Mutating a minibinder against a DUF177 domain-containing protein

The starting design was a helical minibinder of 65 residues, modeled with its third helix lying across a DUF177 domain-containing protein from a Chloroflexota bacterium. All structures here were computed, and every binding outcome was a prediction drawn from them, with nothing measured.

Target: MHYNVAGLLKESSGYKSMETVDEIFFVEEMDRQADAFGKLVFIRTDKGIWVSGEIVVLIELDCGACLNKFEFQSQINLEEEFIPYIDMRNNSIIHVQKEEGNFRIDSDNLIDLEEAMSQYTFMKIPFSPRCTVQCKGLCVKCGVDLNTNNCDCNTKQIDSRWAPLESLLDSIKE

Starting binder: NPYVEQARRVVRALIDAGDFGGARFVLALLEEIRAHLDPSGRRRIFRIEYEYKLAVVKAEREARQ

Predicted structure:
């Protein structure tokens, strides 16, 4: 996700450039590839370039209930300022305080969106994603996928000698 | 905005101390003011929220091991 901004960096503050994204990127926080497509607006600021856009992302996840793989789709709203190391208008060094956490424009005047895209995608993923809101999950006793199968675990009569099975297993494990 | 920077420092300290409940409380206060901030201020809140979520996910993974 590389964008050459050398021309925009030479413009006055407020100049806009329109860009698109339609490519695969890596979500480092999830150790997974994702697809991204959408529109970007690049705006020259006093310090660098403001990048904003509404981007649709597609990523394969494991369902938190049934463990099946599914495609998760979300829209991210990117809002980040990328700061060059050198102001090309006057050749001064641009320092950024560590606590502000800005992204940088490299020495070749390239913006790489991959890290920002990764972070914004990660922020859209729920802690326990579900393949569908109606997901039945796995049977806690036999592990069968209740969305596609049935089991008789709920209809079995519980033998009183088996009811403390967990206690018995704990005593033999130590 | 100096309140956002103060909140960032407090959230970082609470995360480092393992007080995720306290960090969450500060994030809730930031959420109340988000709509009144310019885009730069909203970006800074996003940074704080990202650091919090990353720390929670890391702590949950370590607890499972």
């Amino acid at each position: 996700m590389h964008y050459n901004v050398a021309g925009l960096l030479k413009e006055s503050s407020g100049y806009k450039s329109m860009e698109t994204v339609d490519e695969i990127f890596f979500v480092e926080e999830m150790d997974r590839q994702a697809d991204a497509f959408g529109k970007l607006v690049f705006i020259r600021t006093d310090k660098g370039i403001w990048v904003s856009g509404e981007i649709v992302v597609l990523i394969e996840l494991d369902c938190g209930a049934c463990l099946n793989k599914f495609e998760f789709q979300s829209q991210i709203n990117l809002e980040e300022e990328f700061i060059p190391y050198i102001d090309m208008r006057n050749n001064s060094i641009i320092h950024v305080q560590k606590e502000e956490g800005n992204f940088r424009i490299d020495s070749d005047n390239l913006i790489d969106l991959e890290e920002a895209m990764s972070q914004y995608t990660f922020m859209k993923i729920p802690f326990s994603p579900r393949c569908t809101v109606q997901c039945k999950g796995l049977c806690v006793k036999c592990g069968v996928d209740l969305n596609t199968n049935n089991c008789d675990c709920n209809t079995k009569q519980i033998d009183s000698r088996w009811a403390p099975l967990e206690s018995l297993l704990d005593s033999i494990k130590e | 905005n100096p309140y956002v920077e103060q909140a960032r420092r407090v959230v970082r300290a609470l995360i480092d101390a393992g007080d995720f409940g306290g960090a969450r409380f500060v994030l809730a206060l930031l959420e109340e003011i988000r709509a009144h901030l310019d885009p730069s201020g909203r970006r800074r809140i996003f940074r704080i929220e990202y650091e919090y979520k990353l720390a929670v996910v890391k702590a949950e993974r370590e607890a499972r091991q």

Near one end of that helix, the binder's Arg42, Arg43 and Arg47 formed salt bridges with the target's Glu79 and Glu80. Further along, its Phe46, Tyr50, Lys53, Leu54, Val56 and Val57 covered a patch formed by the target's Tyr120, Phe122, Met123 and Phe127. Each variant was compared with the parent, the best design up to then, and all mutations were in the binder.

1. R8K left predicted binding about unchanged. Arg8, on the first helix, only grazed the target's Glu99, and lysine kept both the positive charge and the marginal contact.

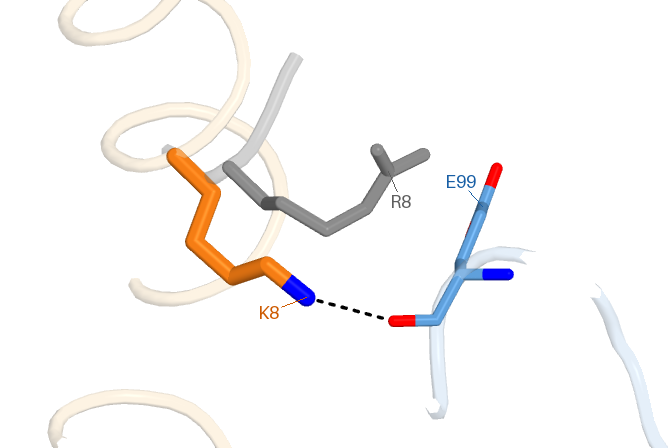
R8K beside the target's Glu99, with the old side chain gray, the new one orange and target residues blue. Each close-up shows one of several predicted models, with close polar atoms joined by dashes; the description keeps to bonds found in a majority of the models.

2. With S40I, predicted affinity held roughly steady. Ser40, early in the third helix, brushed the target's Trp50, and isoleucine came no closer to packing on it despite its larger hydrophobic surface.

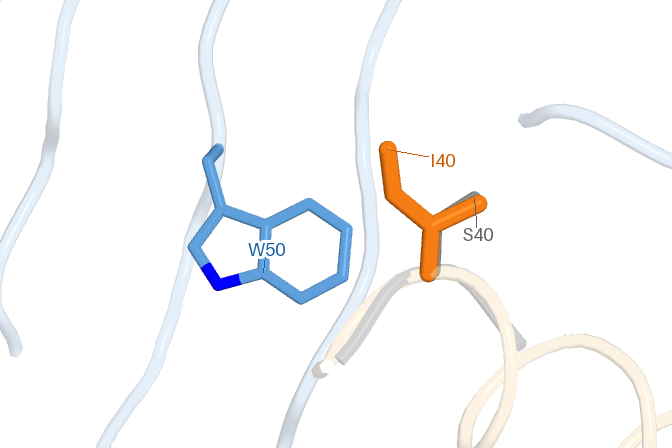
S40I and the target's Trp50.

3. F46Y was predicted to bind far more weakly. Tyrosine still packed on the target's Tyr120 and Met123, as phenylalanine had, but the binder's Pro39 and Arg43 left the target's Trp50, and its Arg42 lost the salt bridge to Glu79. The added hydroxyl may have been hard to accommodate, unseating that end of the helix.

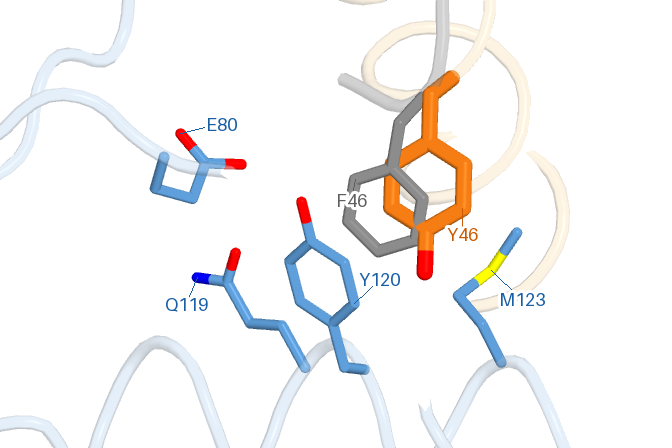
F46Y among the target's Glu80, Gln119, Tyr120 and Met123.

4. R8G made no appreciable difference to predicted binding. Removing the side chain ended its faint contact with the target's Glu99, which suggested that it had contributed little.

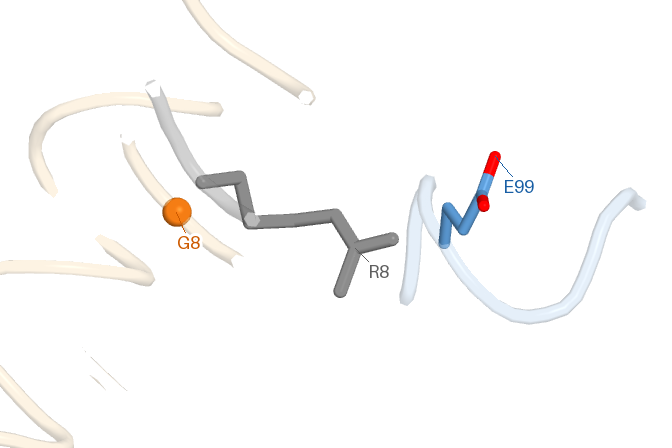
R8G near the target's Glu99.

5. For E5Q, predicted affinity was essentially level. Glu5, on the first helix, skimmed the target's Glu99, and glutamine skimmed Glu100 instead. Removing a negative charge can help near acidic residues, but this one was probably too peripheral.

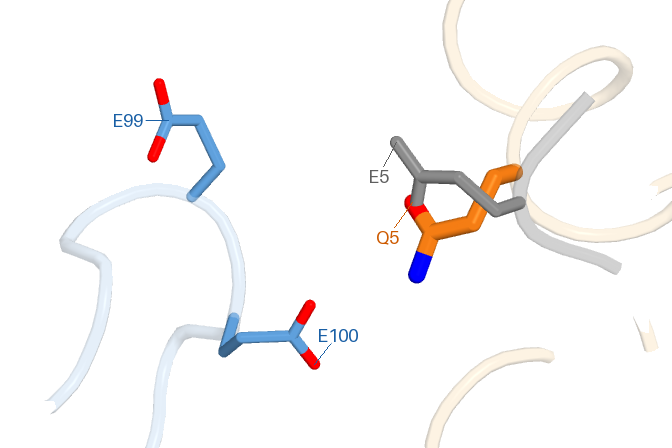
E5Q with the target's Glu99 and Glu100.

6. F46L with E49K sharply reduced predicted binding. In the parent, Phe46 lay against the target's Tyr120 and Met123, while Glu49 just reached Met123. The variant could not be placed reliably, so its contacts were unknown. Losing the aromatic ring was a plausible cause, though the lysine could have shared the blame.

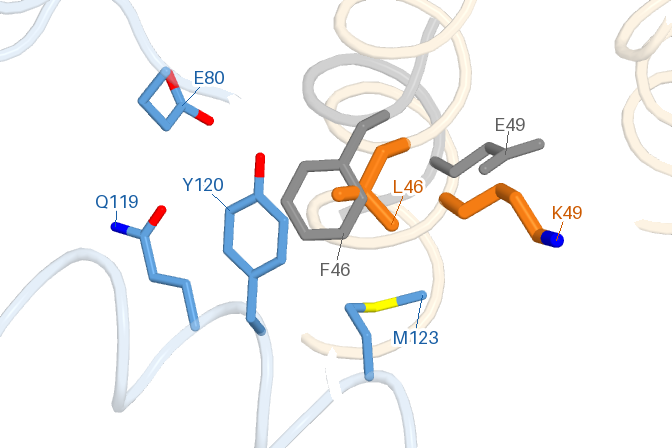
F46L and E49K, with the target's Glu80, Gln119, Tyr120 and Met123.

7. R61L was expected to hurt greatly. Arg61, near the far end of the third helix, had hydrogen-bonded to the backbone of the target's Glu29, something a leucine side chain cannot do. That bond may have pinned the helix end, but the variant's placement was too uncertain to tell.

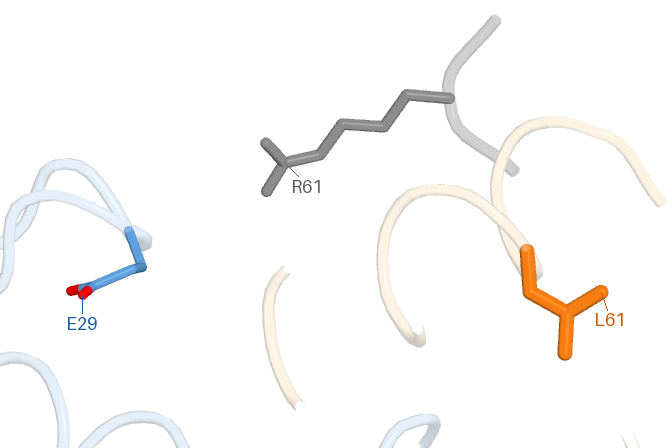
R61L near the target's Glu29, with the variant overlaid on the parent's pose.

8. Predicted affinity fell with E49Q and Y50L together. Glutamine, like glutamate, hardly met the target's Met123. Leu50 kept tyrosine's packing on the target's Gln119, Phe122 and Met123, but lost both its hydrogen bond and its packing with Glu29. The binder's Arg42 also let go of Glu79. The tyrosine seemed the likelier loss, although neither mutation was tested alone.

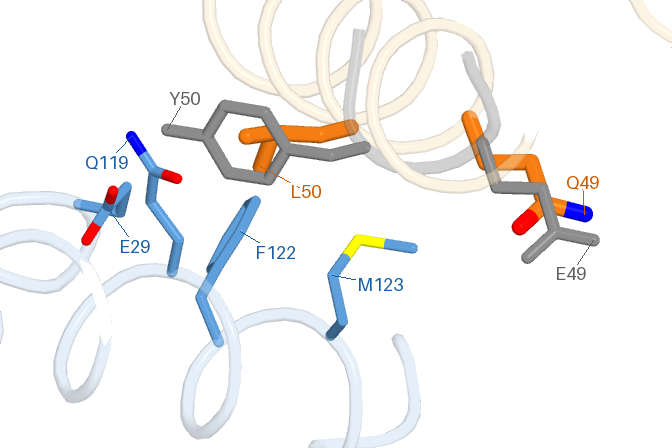
Y50L and E49Q against the target's Glu29, Gln119, Phe122 and Met123.

9. L54F was predicted to bind more weakly. Leu54 rested on the target's Phe122, and phenylalanine kept that contact while also reaching Glu29. Further back, however, the binder's Arg42 and Arg43 lost their salt bridges to Glu79 and Glu80. The bulkier ring may have nudged the helix out of alignment.

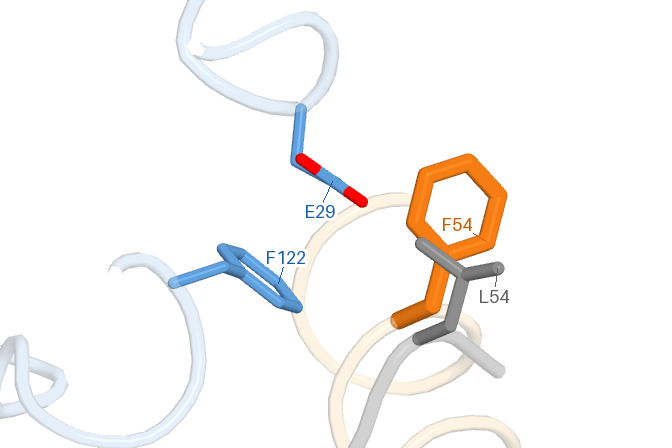
L54F beside the target's Glu29 and Phe122.

10. Predicted binding was about the same with E5N. The shorter asparagine lost glutamate's slight touch on the target's Glu99, and the binder's Arg44 picked up a salt bridge to Glu100, with no evident net gain.

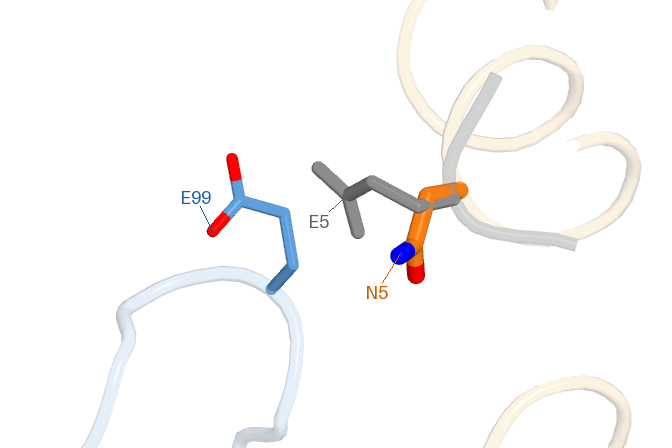
E5N near the target's Glu99.

11. The pair R47I and E60D lowered predicted affinity. Arg47 had paired with the target's Glu80, packed on Phe103 and hydrogen-bonded to Gln119; the short, nonpolar isoleucine held no lasting contact. Glu60 had grazed the target's Phe127, whereas in the variant's shifted pose Asp60 sat near the like-charged Glu29. Lost attraction, new repulsion or both could have been responsible.

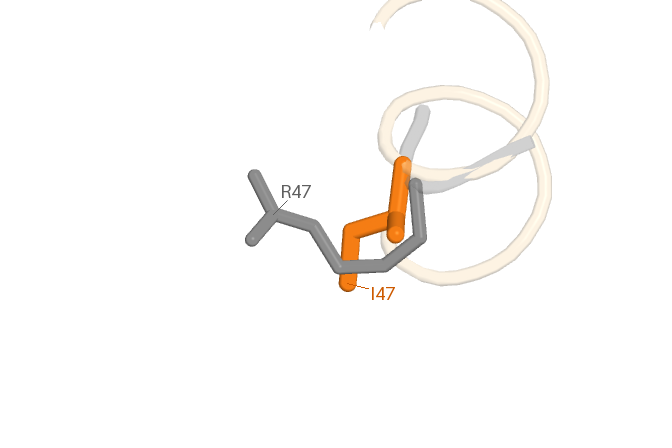
R47I, with the parent overlaid on the variant's pose and no target residue near enough to draw.

12. Combining R43N and F46A was expected to hurt severely. Arg43 had packed on the target's Trp50, formed a salt bridge with Glu80 and hydrogen-bonded to the Glu100 backbone, while Phe46 covered Tyr120 and Met123. Asparagine lacks the charge and reach, and alanine the ring. No dependable pose emerged, and the two effects could not be separated.

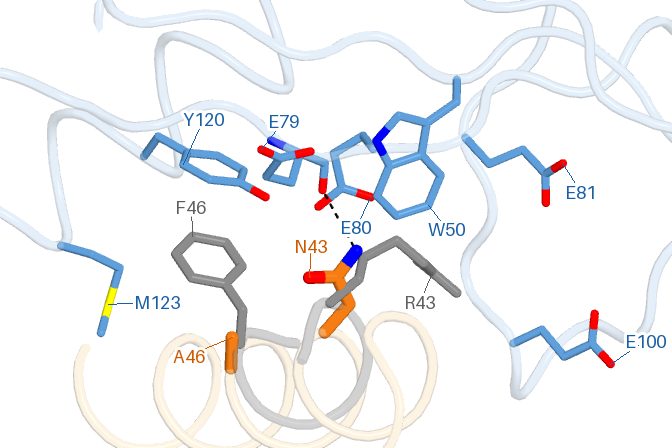
R43N and F46A, with the target's Trp50, Glu79, Glu80, Glu81, Glu100, Tyr120 and Met123.

13. R8Y had no clear effect on predicted affinity. Tyrosine, like arginine, merely brushed the target's Glu99. Charged, tiny and aromatic residues had now fared alike here, as suits a position on the rim. The starting design remained the parent.

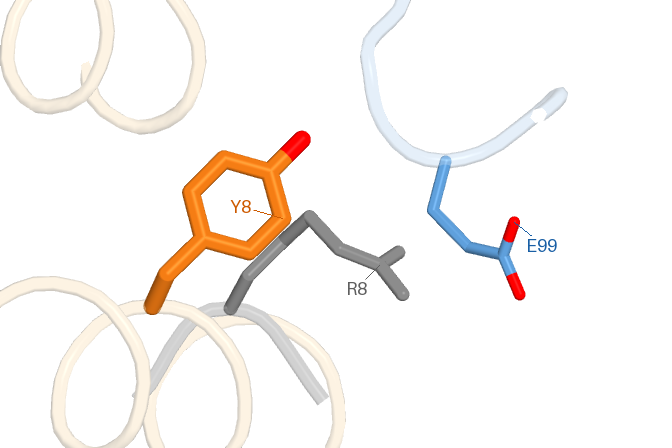
R8Y beside the target's Glu99.

14. R24K with E60M was predicted to bind more tightly, and became the new parent. Neither arginine nor lysine at position 24, on the second helix, made steady contact with the target. Met60, however, packed on the target's Phe127, which glutamate had only skimmed. A flexible hydrophobic chain suits an aromatic face better than a carboxylate does, so methionine was the likelier contributor, though it was not tested alone.

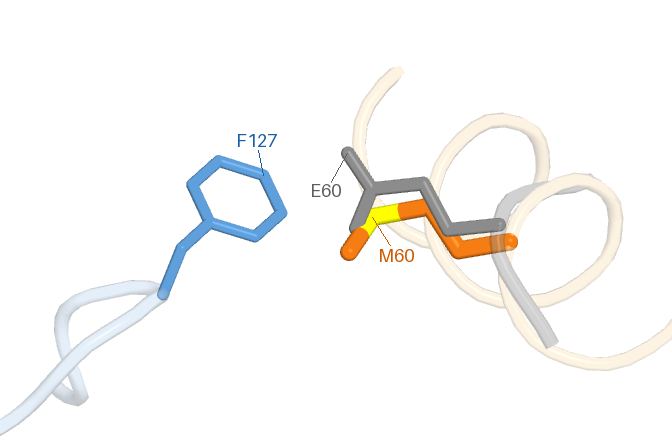
E60M and the target's Phe127.

15. With R44E and F46L, predicted affinity fell steeply, and the parent was kept. Arg44 had lightly touched the target's Glu100, and Phe46 had packed on Tyr120 and Met123. The variant adopted a different pose in which neither replacement held a contact. Glutamate may have been repelled by the acidic loop, but the result also fitted the large predicted losses in every other variant lacking Phe46.

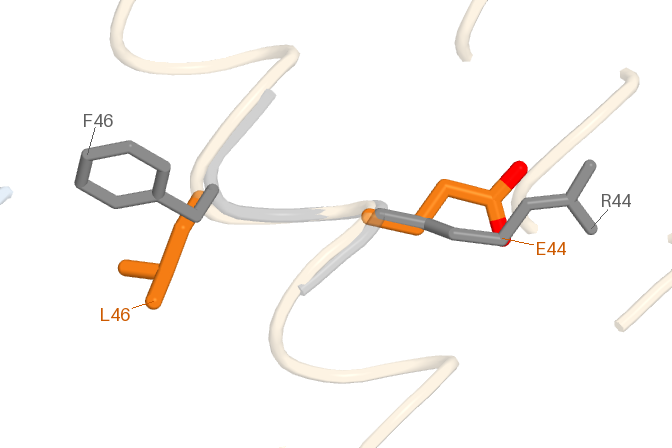
F46L and R44E, with the parent overlaid on the variant's pose and no target residue within drawing range.

16. E49M improved predicted binding and was carried forward. Methionine packed on the target's Met123, which glutamate had scarcely reached, and the binder's Ala23 and Lys24 now lay against Phe127. Its Glu5 came close to the like-charged Glu100, apparently a tolerable cost. The gain probably came from extending the hydrophobic contact, which the glutamine tried here earlier had not done.

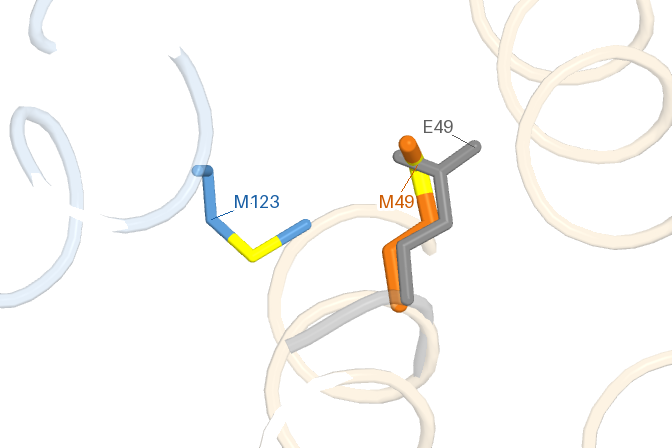
E49M and the target's Met123.

That variant, carrying R24K, E49M and E60M, was the best overall. It had a confidently modeled interface and was predicted to bind far more tightly than the starting design.

Final binder: NPYVEQARRVVRALIDAGDFGGAKFVLALLEEIRAHLDPSGRRRIFRIMYEYKLAVVKAMREARQ

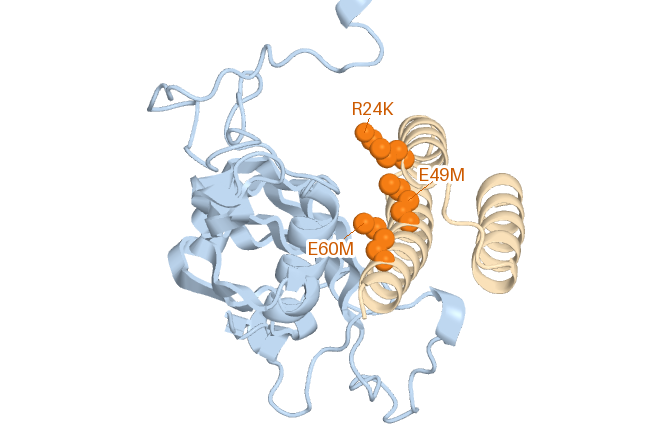
The whole final complex, with the target pale blue, the binder pale orange and the side chains that differ from the start as orange spheres.

For this target, the predictions favored a helix spanning an acidic patch and a hydrophobic one. Facing the target's Glu79, Glu80 and Glu100, the preferred designs kept long, positive side chains at binder positions 42, 43, 44 and 47, although none was mutated alone. Over the target's Tyr120, Phe122, Met123 and Phe127, they had phenylalanine at 46, leucine at 54 and flexible hydrophobic methionines at 49 and 60, with Lys53 bonding to the target's backbone. Toward the target's Glu29, the hydrogen-bond donors Tyr50 and Arg61 were favored.

Binder positions 5, 8 and 40 tolerated everything tried. The predictions argued against replacing Phe46, even with tyrosine, against an aromatic ring at 54 and against leucine at 61. Less firmly, they discouraged giving up Tyr50, stripping positive charge from the arginine cluster or placing acidic residues at 44 or 60.